# A helical minibinder against a SUI1 homolog

The target was the protein translation factor SUI1 homolog from Saliceae.

Target sequence: MSEFDNAIPTAFDPFAEANAEDSGAGTKDYVHVRVQQRNGRKSLTTVQGLKKDYSYNKILKDLKKEFCCNGTVVQDPELGQVIQLQGDQRKNVSSFLVQAGIVKKENIKIHGF

Starting binder, 63 residues: PGPSQAEKARLLRILFRLWRMLERLEARIRRAGSASRRQRRRARMLLRMIDMYVDRFMGPDNQ

Structure prediction before any mutation:
């Protein structure tokens, strides 16, 4: 087994999903859902880029209730507000945001590391 | 106990910079159709740094 299989294209498969828009360079307000894997430990999911109009704390509360997960809102002058969840919640968060009408599916980018 | 909210914010700032660097690298590799040895080495370095900062961000409960 190669020690590099997860570092580059194979585990992430960016060519299958992100093929359409990368050359267009940042003209849309994307919501970024990032999952960081940890060796044998709980994953970390972050949600960044929701419009400022939304209450991040209310969204976090609803996510915690619906998916029984731990999380927090991290606020920073440079980043703004970021929702952090424990575990791999990329599917749960994406479906919730779309079903609630907060973000269109086409405006969500999912990143895995 | 784990890191304070201020520490989490600082660590997350670092992580977002590293994640964006990795995302840009992955986009270049996708555009080129393959990864060079230098690009693979850089990706490994970024992943090691990210692992280190994620462990600090999550704190002892998750180790």
């Amino acid at each position: 087994m190669s020690e590099f299989d997860n570092a580059i294209p194979t585990a992430f498969d960016p060519f299958a999903e992100a093929n359409a828009e990368d050359s267009g360079a940042g003209t849309k307000d994307y919501v970024h859902v990032r999952v960081q894997q940890r060796n044998g430990r709980k994953s970390l999911t972050t949600v960044q880029g929701l419009k400022k109009d939304y209450s991040y704390n209310k969204i976090l509360k609803d996510l915690k209730k619906e998916f029984c997960c731990n999380g927090t809102v991290v606020q920073d002058p440079e980043l703004g507000q970021v929702i952090q969840l424990q575990g791999d919640q990329r599917k749960n968060v994406s479906s919730f945001l779309v079903q609630a009408g907060i973000v269109k599916k086409e405006n969500i980018k999912i990143h895995g590391f | 106990p784990g890191p304070s909210q201020a520490e989490k914010a600082r660590l997350l700032r670092i992580l977002f910079r590293l994640w964006r660097m990795l995302e840009r690298l992955e986009a270049r590799i996708r555009r080129a159709g393959s990864a060079s040895r230098r690009q693979r080495r850089r990706a490994r370095m970024l992943l090691r740094m990210i692992d280190m900062y994620v462990d600090r961000f999550m704190g002892p409960d998750n180790q």

The site lay across the target's β-strands and adjoining loops. On the binder's first helix, Leu12 and Phe16 rested against the target's Leu79 and Val82, Trp19 lay among its Arg34, Gln36, Leu44, Thr46 and Phe113, and Arg13 and Arg17 paired with an acidic patch formed by its Asp76 and Glu78. The second helix and the tail faced the target's Arg38, Arg41, Leu44 and Gln86.

All structures and binding outcomes here were computed, not measured. Each mutant was made from and compared with the reference, the best design up to that point.

## W19Y and D55E

Predicted affinity fell sharply with W19Y and D55E, and the complex could not be modelled reliably. Trp19 had covered a broad patch of the target and hydrogen-bonded to its Gln36, while Asp55 had formed a salt bridge with its Arg38. Glutamate preserves that charge, so the smaller ring at position 19 was the likelier, though unproven, cause.

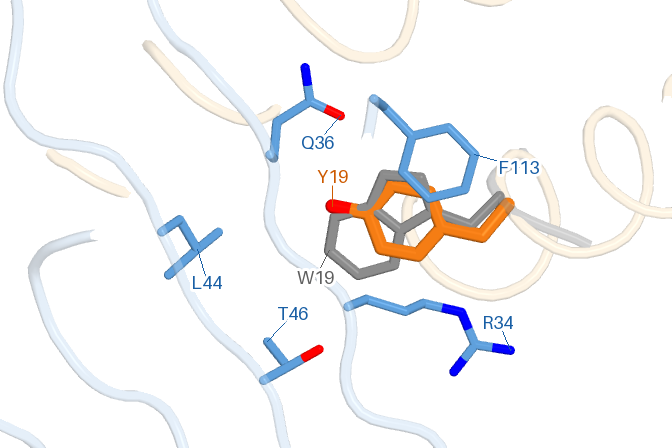
W19Y beside target Arg34, Gln36, Leu44, Thr46 and Phe113, with the old side chain gray, the new one orange and target residues blue. Only one of the repeated predictions is pictured each time, with dashes for its possible hydrogen bonds; a bond that most other predictions lack is treated as absent in the text.

## A43T

A43T left predicted affinity essentially unchanged. Neither side chain made lasting contact from this second-helix position. The binder shifted and brought its Arg24 against target Glu21, without evident benefit.

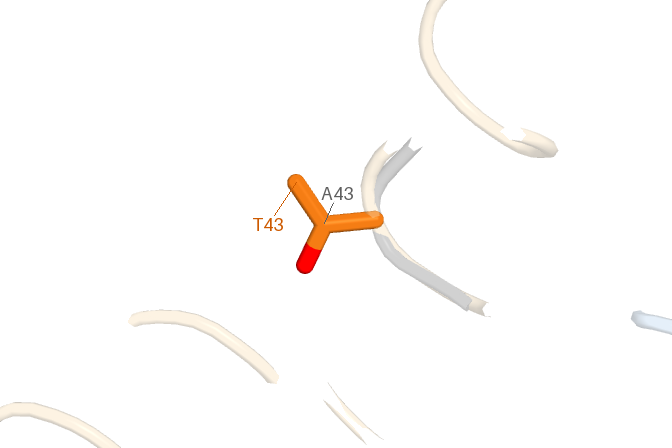
A43T, with no target residue close enough to draw.

## A35I

With A35I, predicted affinity held steady. This loop position stayed clear of the target. The binder moved, losing the salt bridge from Arg17 to target Glu78 and the hydrogen bond from Asn62 to target Gln86, which suggested that neither was essential.

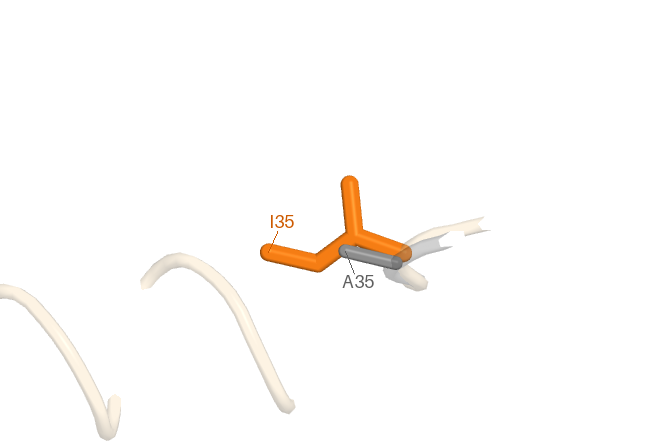
A35I, with no target residue nearby.

## F16R

The single mutation F16R caused a steep fall in predicted affinity and left no dependable binding mode. Phe16 had packed against target Gln48, Leu79 and Val82. Arginine probably failed to replace the ring's fit against this largely nonpolar patch, where its charge would be costly to bury.

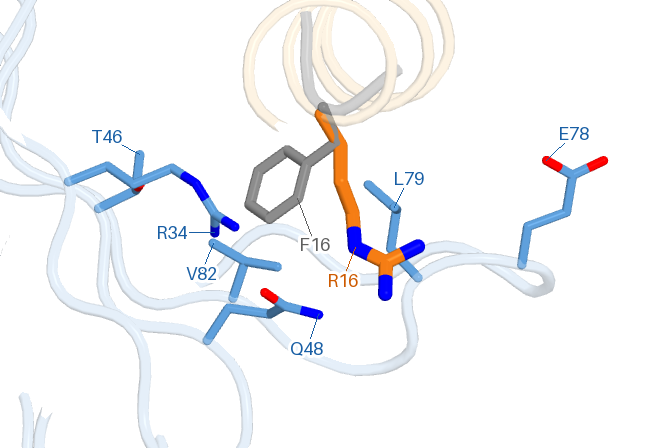
F16R among target Arg34, Thr46, Gln48, Glu78, Leu79 and Val82.

## K8R and V54A

Together, K8R and V54A made little difference to predicted affinity. Arg8 packed against target Val74, which lysine had only grazed, whereas Ala54 largely gave up valine's packing on target Gln36 and Arg38. A gain may have offset a loss, or both may have been minor.

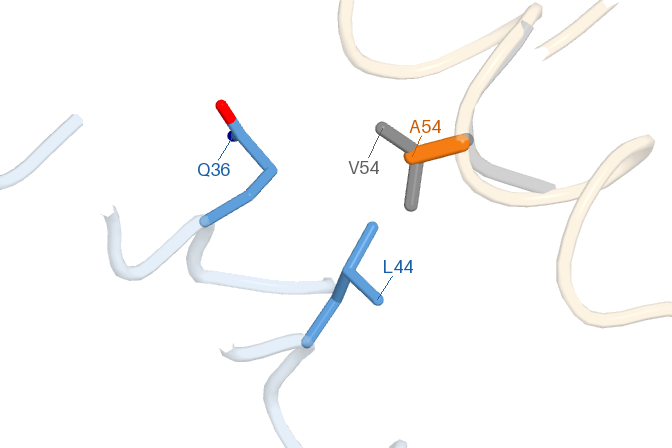
V54A near target Gln36 and Leu44.

## R13Y and M58Q

Predicted affinity fell when R13Y was combined with M58Q, and the binder's placement became uncertain. Tyrosine could not reproduce the salt bridges from Arg13 to target Asp76 and Glu78. Glutamine put a polar amide where Met58 had lain against target Arg38, Leu44 and Gln86. Either could have been responsible.

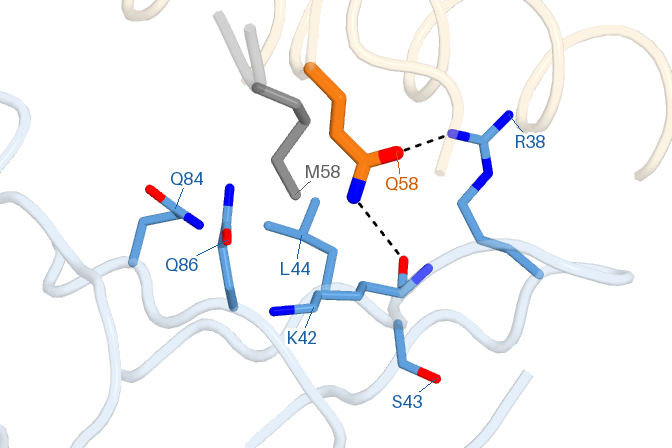
M58Q beside target Arg38, Lys42, Leu44, Gln84 and Gln86.

## V54I

V54I produced a large rise in predicted affinity and became the reference. Isoleucine packed on target Gln36 and Arg38, as valine had, but the binder settled differently. Its Asp51 gained a salt bridge to target Arg38 and its Asp55 one to target Arg41, while a few contacts lapsed, including that of Trp19 with target Phe113. The extra carbon may have improved the seating of the second helix in a way that neither valine nor alanine could.

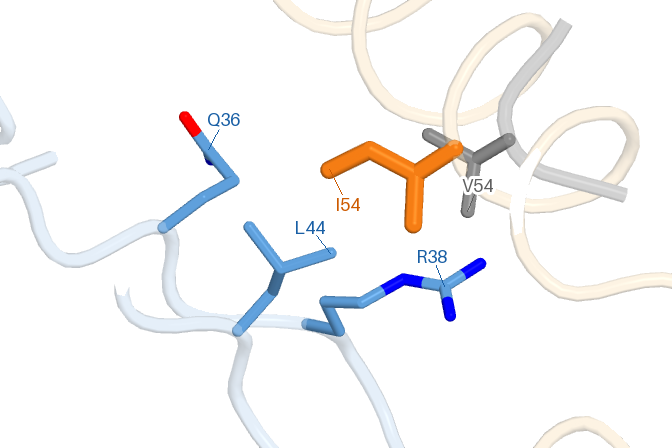
V54I against target Gln36, Arg38 and Leu44.

## R24Y and N62D

The pair R24Y and N62D left predicted affinity about level. Both positions had lacked stable contacts. Tyr24 now lay against target Phe12, and Asp62 formed salt bridges with target Arg38 and Arg41. These additions brought no net gain, so neither mutation was kept.

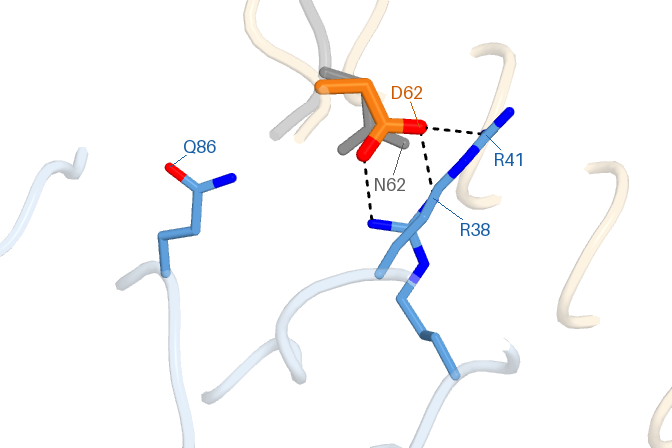
N62D near target Arg38, Arg41 and Gln86.

## K8R and W19I

A large fall in predicted affinity followed K8R and W19I, with no reliable complex. Lys8 had packed on target Val74, but arginine had been tolerated there in an earlier mutant. Suspicion therefore fell on Ile19, which had neither the breadth of tryptophan nor a means of hydrogen-bonding to target Gln36.

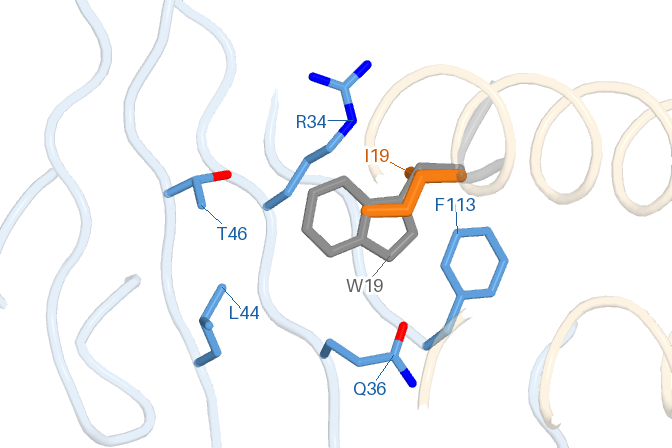
W19I among target Arg34, Gln36, Leu44, Thr46 and Phe113.

## A27D

Predicted affinity fell with A27D. The binder shifted, but neither residue made steady contact with the target, so the contacts offered no explanation. Aspartate is a poorer helix former than alanine and may have unsettled the first helix.

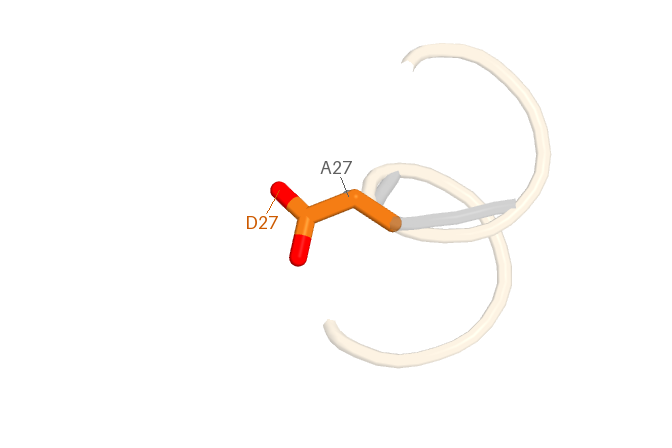
A27D, with no target residue close enough to show.

## R13I and R40L

R13I and R40L sent predicted affinity sharply down, and no trustworthy binding mode emerged. Arg40 had merely brushed target Ile8, whereas Arg13 had formed salt bridges with target Asp76 and Glu78 and packed on target Leu79. As with tyrosine, the missing charge at position 13 was a plausible cause, though again it was not tested alone.

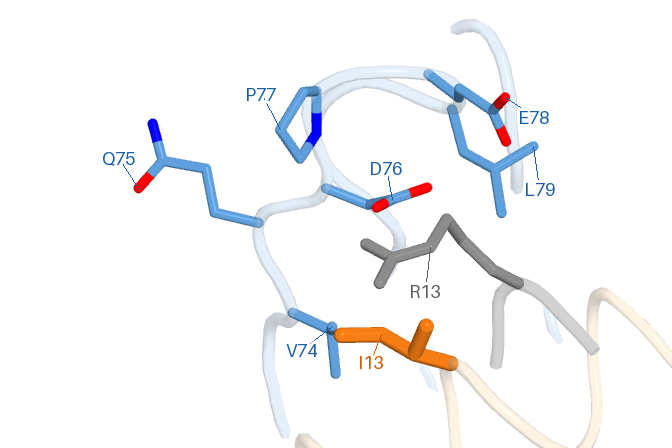
R13I beside target Val74, Asp76, Glu78 and Leu79.

## Q5Y and W19L

With Q5Y and W19L, predicted affinity fell steeply and the binder could not be placed with confidence. Gln5 had only skimmed target Thr72 and Val73, while Trp19 had been central. Tyrosine, isoleucine and leucine at position 19 had now each accompanied a large loss. All came with a second mutation, but the pattern suggested a need for the full indole ring.

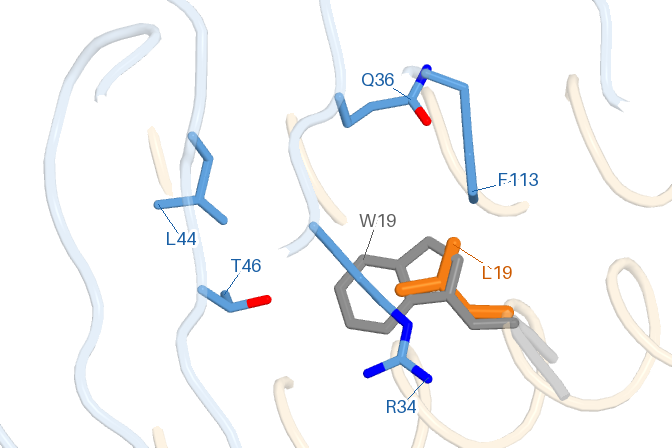
W19L among target Arg34, Gln36, Leu44, Thr46 and Phe113.

## D55V and N62D

Predicted affinity rose with D55V and N62D, and both entered the reference. Val55 gave up aspartate's salt bridges to target Arg38 and Arg41, and the previously unengaged position 62 took them over. Binder Asp51 also released target Arg38, while Ile54 gained packing on target Leu44 and Asp61 a backbone hydrogen bond to target Gln86.

N62D had brought no gain alongside R24Y, when Asp55 was still present. Moving the charge may thus have served better than adding another acid to compete for the same arginines, although valine could have helped independently.

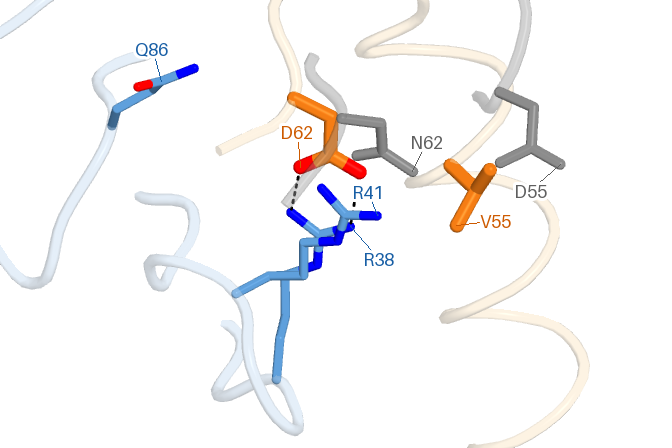
N62D and D55V near target Arg38, Arg41 and Gln86.

## L15I and L47E

The combination of L15I and L47E raised predicted affinity and was carried forward. Position 15 made no lasting contact before or after, and Glu47 lost leucine's faint contact with target Gln36 and Phe113. In the shifted complex, Trp19 regained target Phe113, which binder Leu22 and Glu26 released. Binder Glu23 exchanged its salt bridge with target Arg34 for a hydrogen bond to target His111. The benefit appeared indirect and could not be assigned to either mutation.

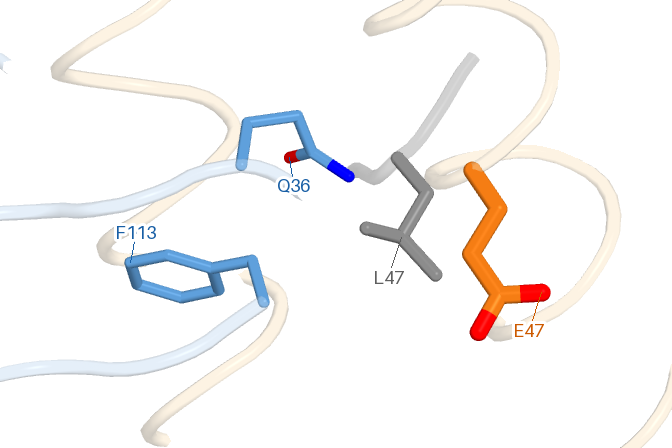
L47E near target Gln36 and Phe113.

## R20Y and R42H

R20Y and R42H had no appreciable effect on predicted affinity. Neither position engaged the target steadily, with the old residues or the new, so these arginines appeared dispensable.

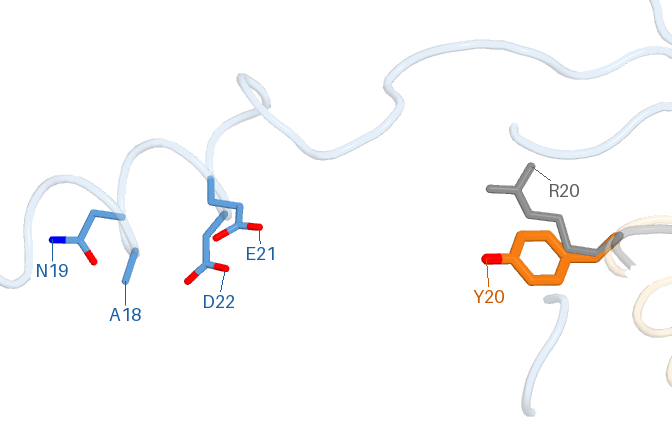
R20Y near target Ala18, Asn19, Glu21 and Asp22.

## R17W and L18W

Introducing R17W and L18W lowered predicted affinity. Trp17 traded the salt bridge with target Glu78 for packing on target Pro9, and Trp18, like leucine, found no stable partner. Binder Leu22 regained target Phe113. Because the salt bridge had lapsed harmlessly in the A35I mutant, the bulk of the new rings may also have mattered.

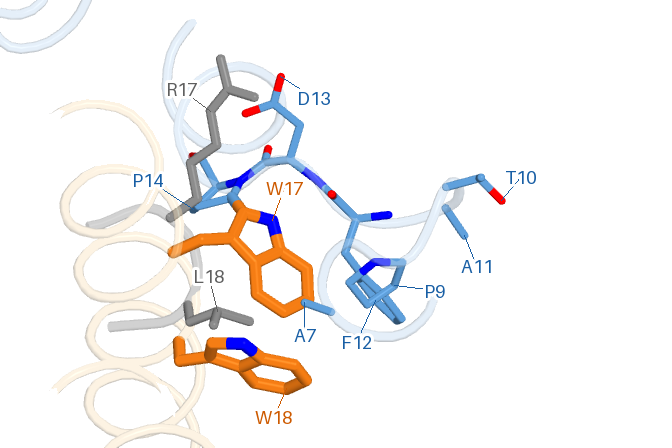
R17W and L18W beside target Pro9, Thr10, Ala11, Phe12 and Asp13.

## F16W and R42L

Predicted affinity fell heavily with F16W and R42L, leaving the complex poorly defined. Arg42 had no steady partner and had already been replaced without harm. Phe16, however, had fitted among target Arg34, Thr46, Gln48, Leu79 and Val82. Tryptophan was probably too large, which, with the earlier result for arginine, suggested that this position selected for shape as well as nonpolar character.

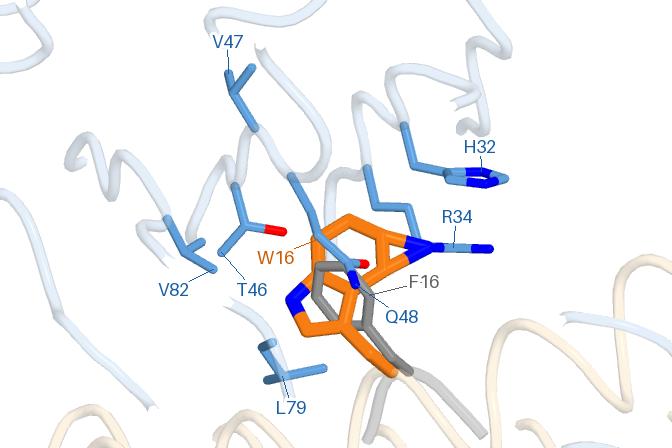
F16W among target Arg34, Thr46, Gln48, Leu79 and Val82.

## M58S

M58S alone brought a large fall in predicted affinity. Methionine had packed on target Leu44 and Gln86, and serine reached neither. The binder shifted, and its tail lost the backbone hydrogen bond from Asp61 to target Gln86 and the packing of Gln63 on target Lys42. A long nonpolar side chain seemed to anchor this end, consistent with the earlier loss in the mutant carrying glutamine.

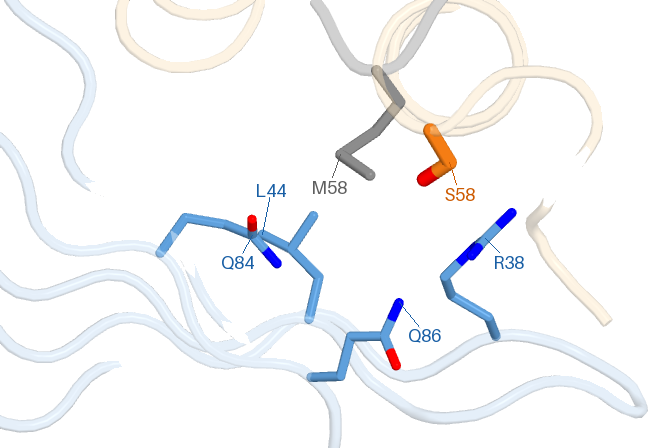
M58S near target Arg38, Leu44, Gln84 and Gln86.

## M49S

Predicted affinity barely moved with M49S, and the reference was retained. Neither residue made lasting contact with the target. The substitution that had been so costly at position 58 was tolerated away from the main interface.

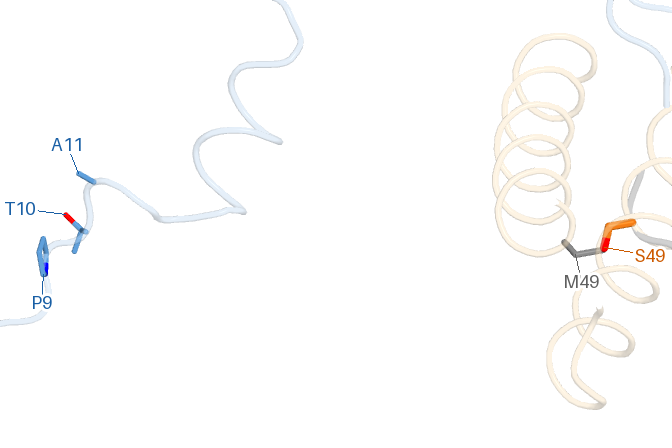
M49S near target Pro9, Thr10 and Ala11.

## The resulting design and what the target favored

The best design carried L15I, L47E, V54I, D55V and N62D. Its interface was modelled with confidence, and its predicted affinity was far above that of the starting binder.

Final binder: PGPSQAEKARLLRIIFRLWRMLERLEARIRRAGSASRRQRRRARMLERMIDMYIVRFMGPDDQ

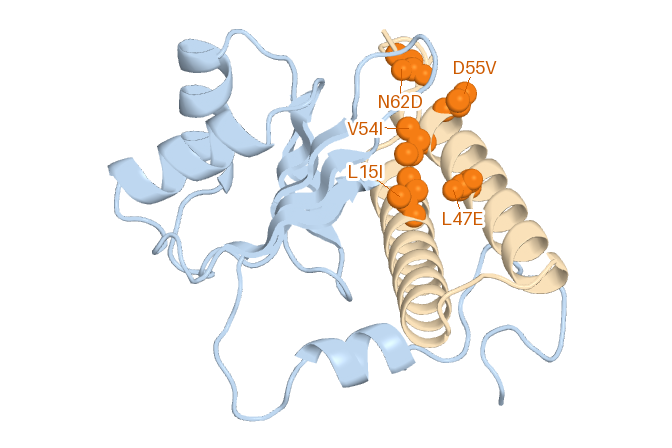
The final complex, with the target pale blue, the binder pale orange and side chains that differ from the start as orange spheres.

The predictions favored a close-fitting nonpolar center. On the first helix, that meant phenylalanine at position 16 against target Leu79 and Val82, and tryptophan at 19 spanning target Arg34, Leu44 and Phe113 while hydrogen-bonding to target Gln36. On the second, it meant isoleucine at 54 against target Gln36 and Arg38, and methionine at 58 against target Leu44 and Gln86. Binder Leu12, Glu23, Ile50 and Phe57 also lined the interface but were never varied.

At the edges, the predictions favored complementary charge, although this evidence came from paired mutations. Arginine at binder position 13, and less certainly at 17, suited the target's Asp76 and Glu78. Aspartate at 62, accompanied by valine at 55, suited its Arg38 and Arg41.

The changes to avoid, by these predictions, were a charged or larger residue at binder position 16, a smaller one at 19, a polar one at 58, an uncharged one at 13, aspartate at 27, and paired tryptophans at 17 and 18. Positions 35, 43 and 49 tolerated the substitutions tried, and extra peripheral contacts did not reliably raise predicted affinity.